User: The target is an Xre type transcriptional regulator from the Rhizobium/Agrobacterium group: MSRVKDDPSGNAVDVSTLKALSFQERLAIGLRRLKAERGLSNKDLAEQLGVSEAYMSQVTRAMRDVKLSTLDKMQREWNVIIEDLLRVTEDDLSRIEALKAHRGKKKAPETTS

The starting binder is a nanobody: QVQLQESGGGLVQPGGSLRLSCAASGRTSDTVASSWFRQAPGKEREFVAVALVFGGLTFYADSVQGRFTVSRDDAKNTVYLQMNSLKPEDTAVYYCAIRTKSSAGGYYDYWGQGTQVTVSS

How does it sit?

Model: All structures and binding effects here are computed, not measured. Numbering runs sequentially along each chain rather than following an antibody scheme.

CDR2 supplies much of the interface: F54 and L57 lie against target I29 and I96, and F59 against target E25, A28, R61 and A62. CDR1's V32 touches target A20. In CDR3, R99 forms a salt bridge with target E25, K101 meets target S16, and G105 hydrogen-bonds to target K19, backbone to backbone. In the framework, F47 touches target M63 and D62 pairs with target R61.

User: The first step mutates the binder with F54→Y/G56→I/S102→E. Is my colleague right to expect poorer binding?

Model: No, predicted binding is stronger, making this the best design so far. Y54 leaves a hydrophobic patch, keeping target L93 and hydrogen-bonding to target E90. Position 56, which only grazed target K100, now rests against target S94 and R95. E102, like the serine, makes no lasting contact. The CDR2 changes plausibly help, but no mutation is isolated.

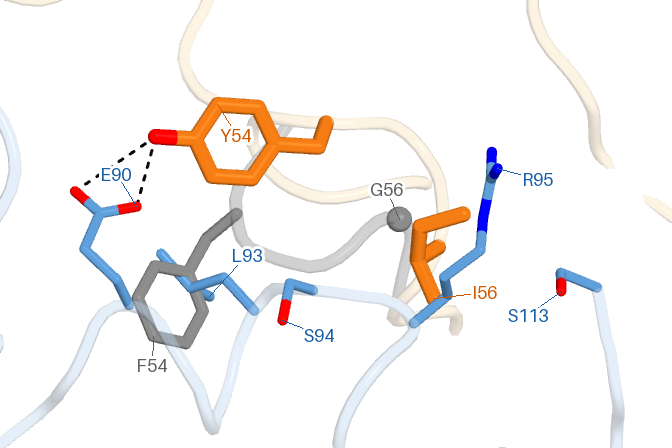
F54→Y/G56→I near target E90, L93, S94 and R95, with the old binder overlaid on the new pose; old side chains are gray, new ones orange and target residues blue. These views use one predicted model apiece and draw its polar contacts as dashes; a bond that most other predictions lack is treated as absent in the text.

User: Does adding S34→M in CDR1 reduce affinity?

Model: Yes, predicted affinity falls, so S34 stays. Neither residue holds a target contact. Nearby, binder V32 trades target L21 for T17, so the effect may be indirect.

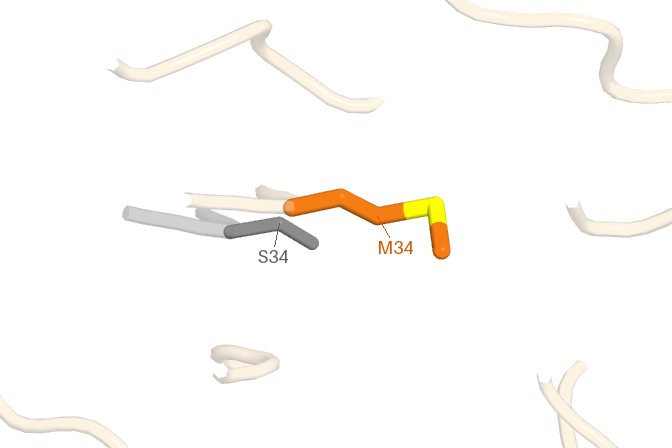
S34→M, with no target residue close enough to draw.

User: Does K101→H in CDR3 compromise recognition?

Model: Yes, severely in the prediction, and no reliable pose emerges. In the best design so far, K101 forms a salt bridge with target D14 and touches S16. Histidine, shorter and mostly neutral, probably cannot replace that pairing.

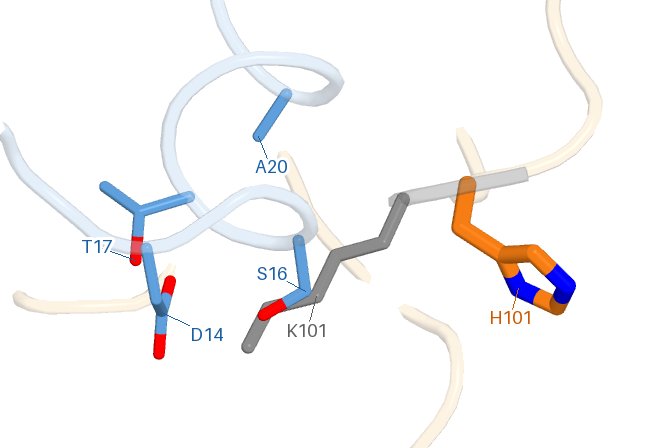
K101→H beside target D14, S16, T17 and A20.

User: Would L57→I in CDR2 make a stronger or weaker binder?

Model: Stronger, as modelled, and it is carried forward. Leucine touches target I29 and R32; isoleucine keeps R32 and exchanges I29 for D92 and L93. Branching nearer the backbone may suit the space between these helices.

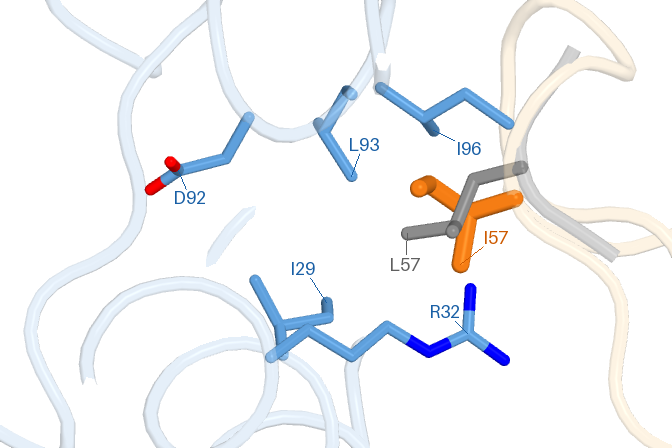
L57→I among target I29, R32, D92, L93 and I96.

User: Is T58→K, next along CDR2, a gain or a loss?

Model: A predicted loss, so T58 remains. Its backbone hydrogen bond to target R32 dwindles to a glancing contact, and binder D62 loses its bond to target Q58. A positive charge near that arginine may be unwelcome.

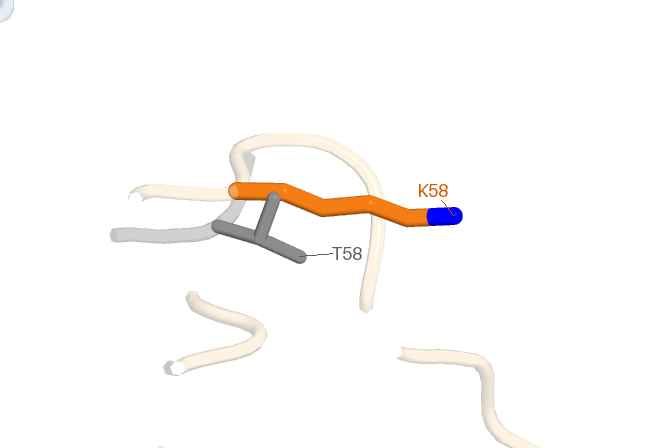
T58→K, with no target residue within drawing range.

User: My colleague expects V32→Q/V53→L/G105→T to bind more poorly. Is that so?

Model: Yes, predicted binding is far poorer, with no dependable pose. Binder V32 had nestled against target T17, A20 and L21, V53 against target L93, and G105 against the target K19 backbone. All three grow, so crowding is plausible, but the blame cannot be divided.

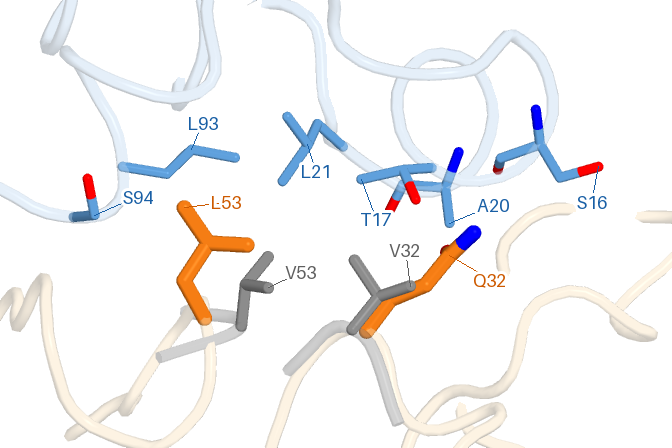
V32→Q/V53→L overlaid on the earlier pose, near target T17, A20, L21 and L93.

User: Does I56→M in CDR2 lower affinity?

Model: Yes, predicted affinity drops sharply. Isoleucine lies along target S94, R95 and I96, whereas methionine reaches target K100. The pose shifts, and binder V32 and V53 lose contacts. The compact, branched side chain may seat the loop better.

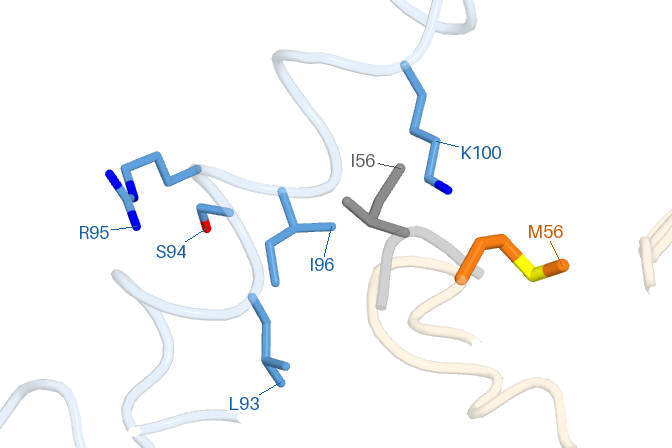
I56→M near target L93, S94, R95, I96 and K100.

User: Does V53→K in CDR2 impair recognition?

Model: Yes, heavily in the model, which finds no convincing pose. Valine meets target L93, and a long, charged side chain probably fits that hydrophobic contact poorly.

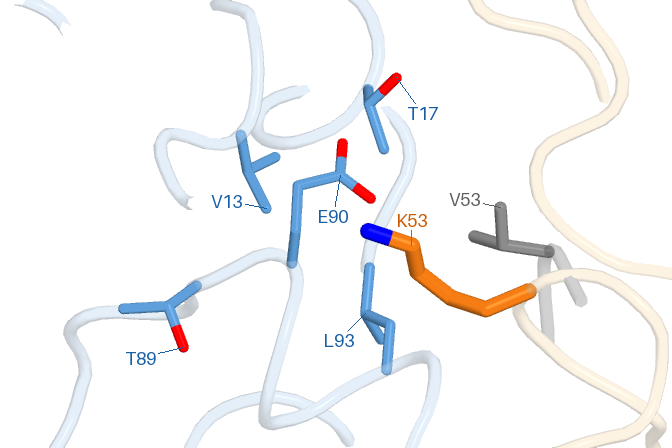
V53→K overlaid on the earlier pose, near target V13, T17, E90 and L93.

User: With V32→Y in CDR1, is the binder stronger or weaker?

Model: Much weaker by prediction, and its placement becomes uncertain. Valine fits against target T17, A20 and L21, where an aromatic ring likely lacks room.

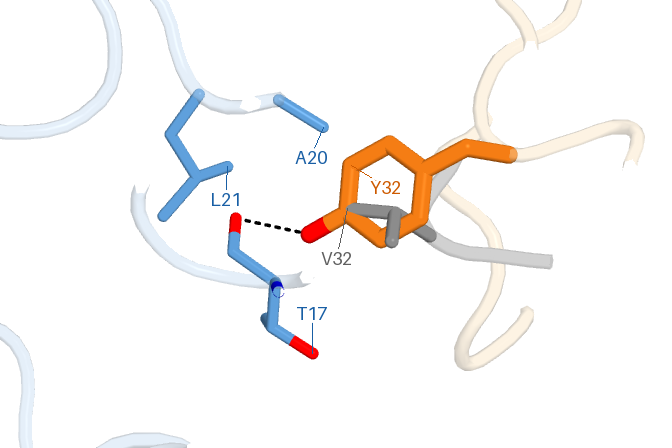
V32→Y beside target T17, A20 and L21.

User: Is I57→A/G105→Y/G106→V a gain or a loss?

Model: A large predicted loss, without a trustworthy pose. Alanine removes bulk that met target R32, D92 and L93. The other mutations add bulk where CDR3 bonds to target K19 and skims S22. Any of them could be responsible.

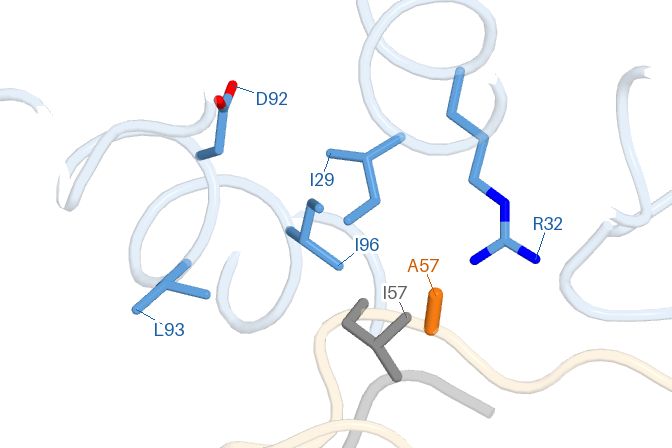
I57→A among target I29, R32, D92, L93 and I96.

User: Is my colleague correct that T58→S binds less well than the best design so far?

Model: Yes, it is predicted to bind far less well. The backbone bond to target R32 survives, but binder Y54 loses target E90, while the backbone at binder 55 and 56 bonds to target K100. Since lysine also fares worse, threonine's branching may help shape CDR2.

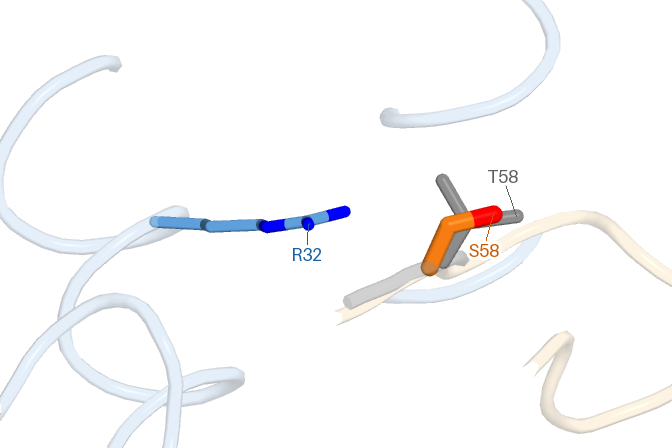
T58→S next to target R32.

User: Does R99→V in CDR3 reduce affinity?

Model: Yes, computed affinity falls steeply, and no pose is well supported. Arginine hydrogen-bonds to the target A20 backbone and pairs with target E25. Valine's side chain can do neither, which likely explains the drop.

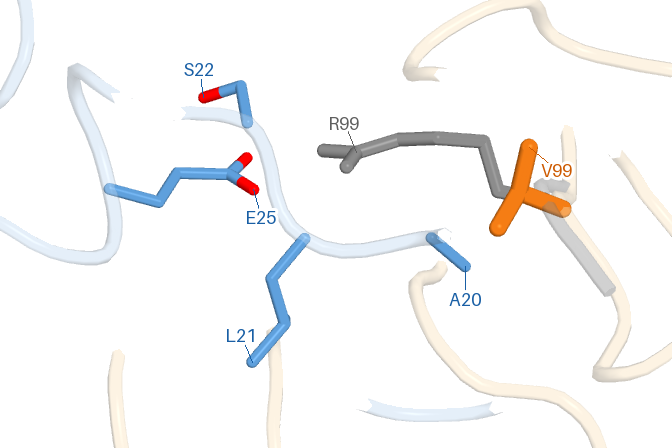
R99→V overlaid on the earlier pose, near target A20, L21, S22 and E25.

User: Does G105→L on its own compromise recognition?

Model: Yes, predicted recognition suffers badly, leaving no settled pose. Glycine probably permits the close approach or backbone shape needed to bond with target K19. That fits the threonine and tyrosine variants too, although they carried other mutations.

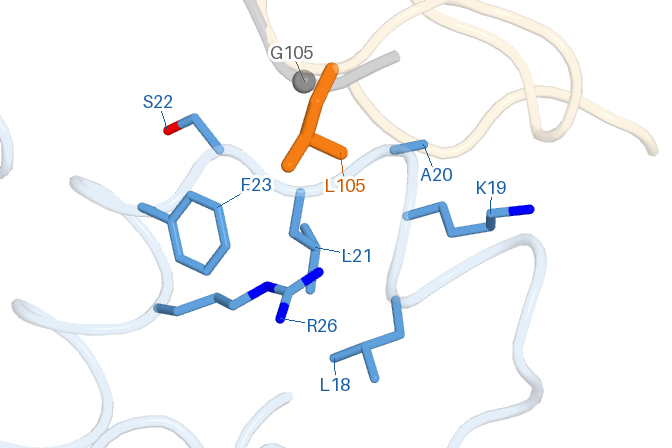
G105→L overlaid on the earlier pose, near target K19, A20, S22 and F23.

User: Would V32→Y/I56→D/K101→R be stronger or weaker?

Model: Far weaker, as computed, with no reliable placement. Y32 is already damaging alone. D56 puts a charge where isoleucine met target S94, R95 and I96, and R101 keeps the charge that paired with target D14, but neither can be judged separately.

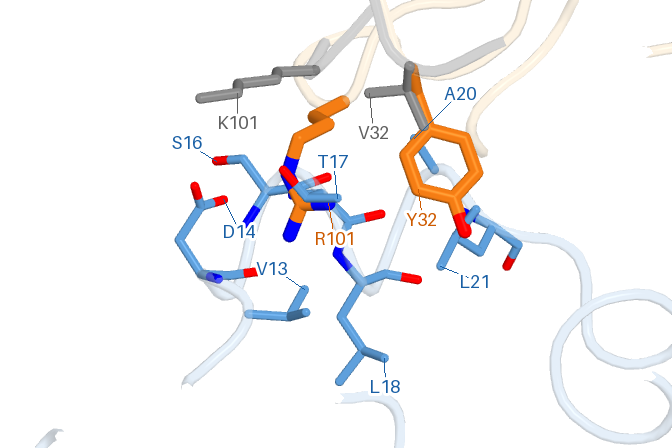
V32→Y/K101→R overlaid on the earlier pose, near target D14, S16, T17 and A20.

User: Is V53→P in CDR2 a gain or a loss?

Model: A predicted gain, and it becomes the best design so far. Proline keeps valine's contact with target L93. Binder I57 picks up target I29, while V32 loses target L21 and I56 loses target R95. These exchanges do not clearly explain the gain; proline may stiffen the loop while staying compact and nonpolar.

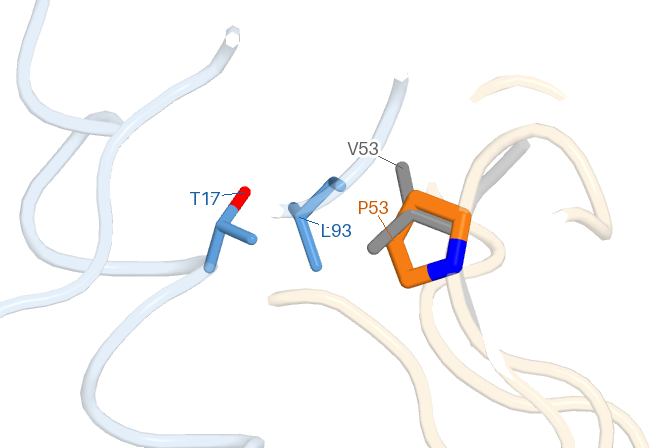
V53→P beside target T17 and L93.

User: My colleague thinks Y54→H/I56→V/F59→S weakens binding. Does it?

Model: Yes, greatly in the prediction, and the binder adopts another pose. Position 54 loses target E90, L93 and S94, and position 56 loses S94. S59 meets target L93 and S94, away from phenylalanine's site at target E25, A28, R61 and A62. Three CDR2 contacts shrink together, so no single cause stands out.

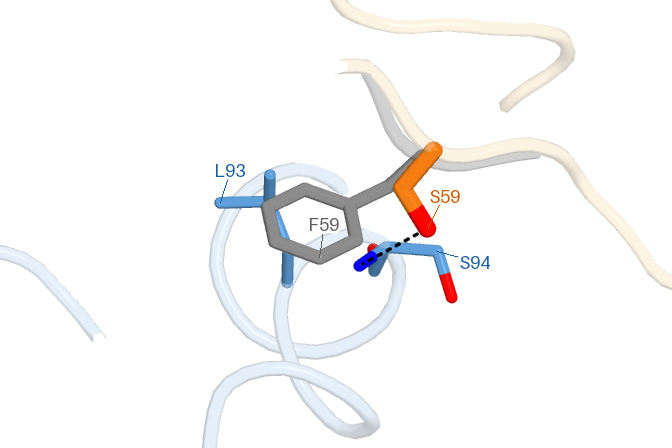
F59→S near target L93 and S94, with the old binder overlaid on the new pose.

User: Does F59→Y alone lower affinity?

Model: Yes, modelled affinity is much lower. The pose shifts, tyrosine leaves phenylalanine's site for target L93, and binder F47 loses target M63. The original site apparently cannot accommodate the added hydroxyl.

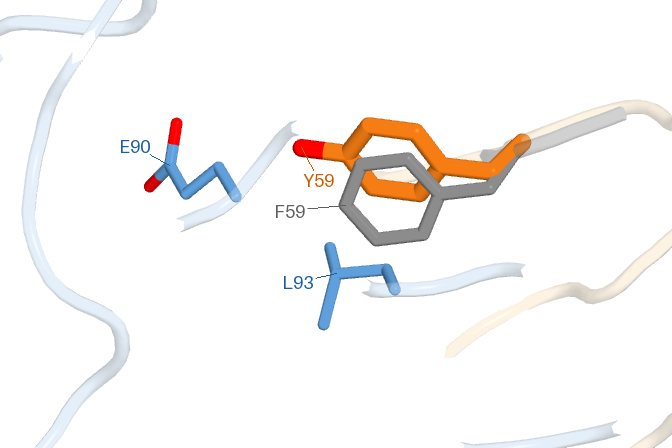
F59→Y near target E90 and L93, with the old binder overlaid on the new pose.

User: Does Y54→W harm recognition?

Model: Yes, predicted recognition is far worse. Tryptophan still touches target E90, L93 and S94, but the hydrogen bond to E90 is gone, suggesting that ring contact alone is insufficient.

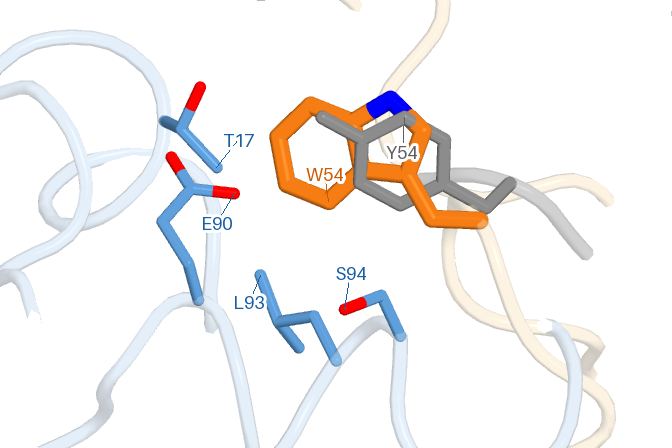
Y54→W near target T17, E90, L93 and S94.

User: And is Y54→I stronger or weaker?

Model: Much weaker, the model predicts. Isoleucine keeps none of tyrosine's steady contacts, and binder L52 loses target L93. Tyrosine's combination of ring and hydroxyl seems to matter.

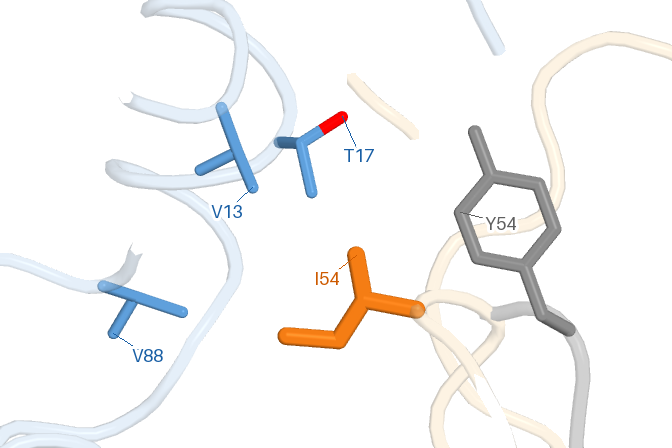
Y54→I near target V13, T17 and V88, with the old binder overlaid on the new pose.

User: Which design is best overall?

Model: The one carrying V53→P/F54→Y/G56→I/L57→I/S102→E. It has a confidently modelled interface and is predicted to bind far better than the start.

Its sequence is: QVQLQESGGGLVQPGGSLRLSCAASGRTSDTVASSWFRQAPGKEREFVAVALPYGIITFYADSVQGRFTVSRDDAKNTVYLQMNSLKPEDTAVYYCAIRTKESAGGYYDYWGQGTQVTVSS

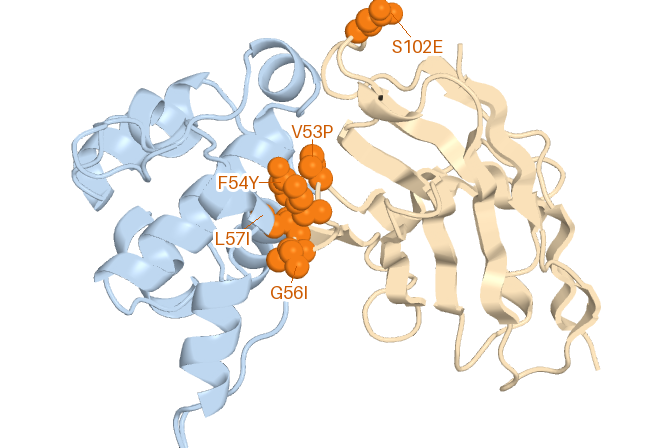
The whole final complex, target pale blue and binder pale orange, with side chains that differ from the start as orange spheres.

User: What does this target want from a binder?

Model: The predictions favor a closely fitted CDR2 around target L93: compact, nonpolar proline at binder 53, tyrosine at 54 bonding to target E90, and branched isoleucines at 56 and 57. They favor keeping T58, and F59 against target A28 and A62.

Elsewhere, they favor small V32 against target T17 and A20, positive R99 and K101 facing target E25 and D14, and glycine at 105 beside target K19. Framework F47 and D62 also make contacts, but are never varied.

The predictions argue against bulk at binder 32 or 105, lysine at 53, methionine at 56, and losing the CDR3 salt bridges. Even conservative swaps such as T58→S, F59→Y and Y54→W carry large predicted costs.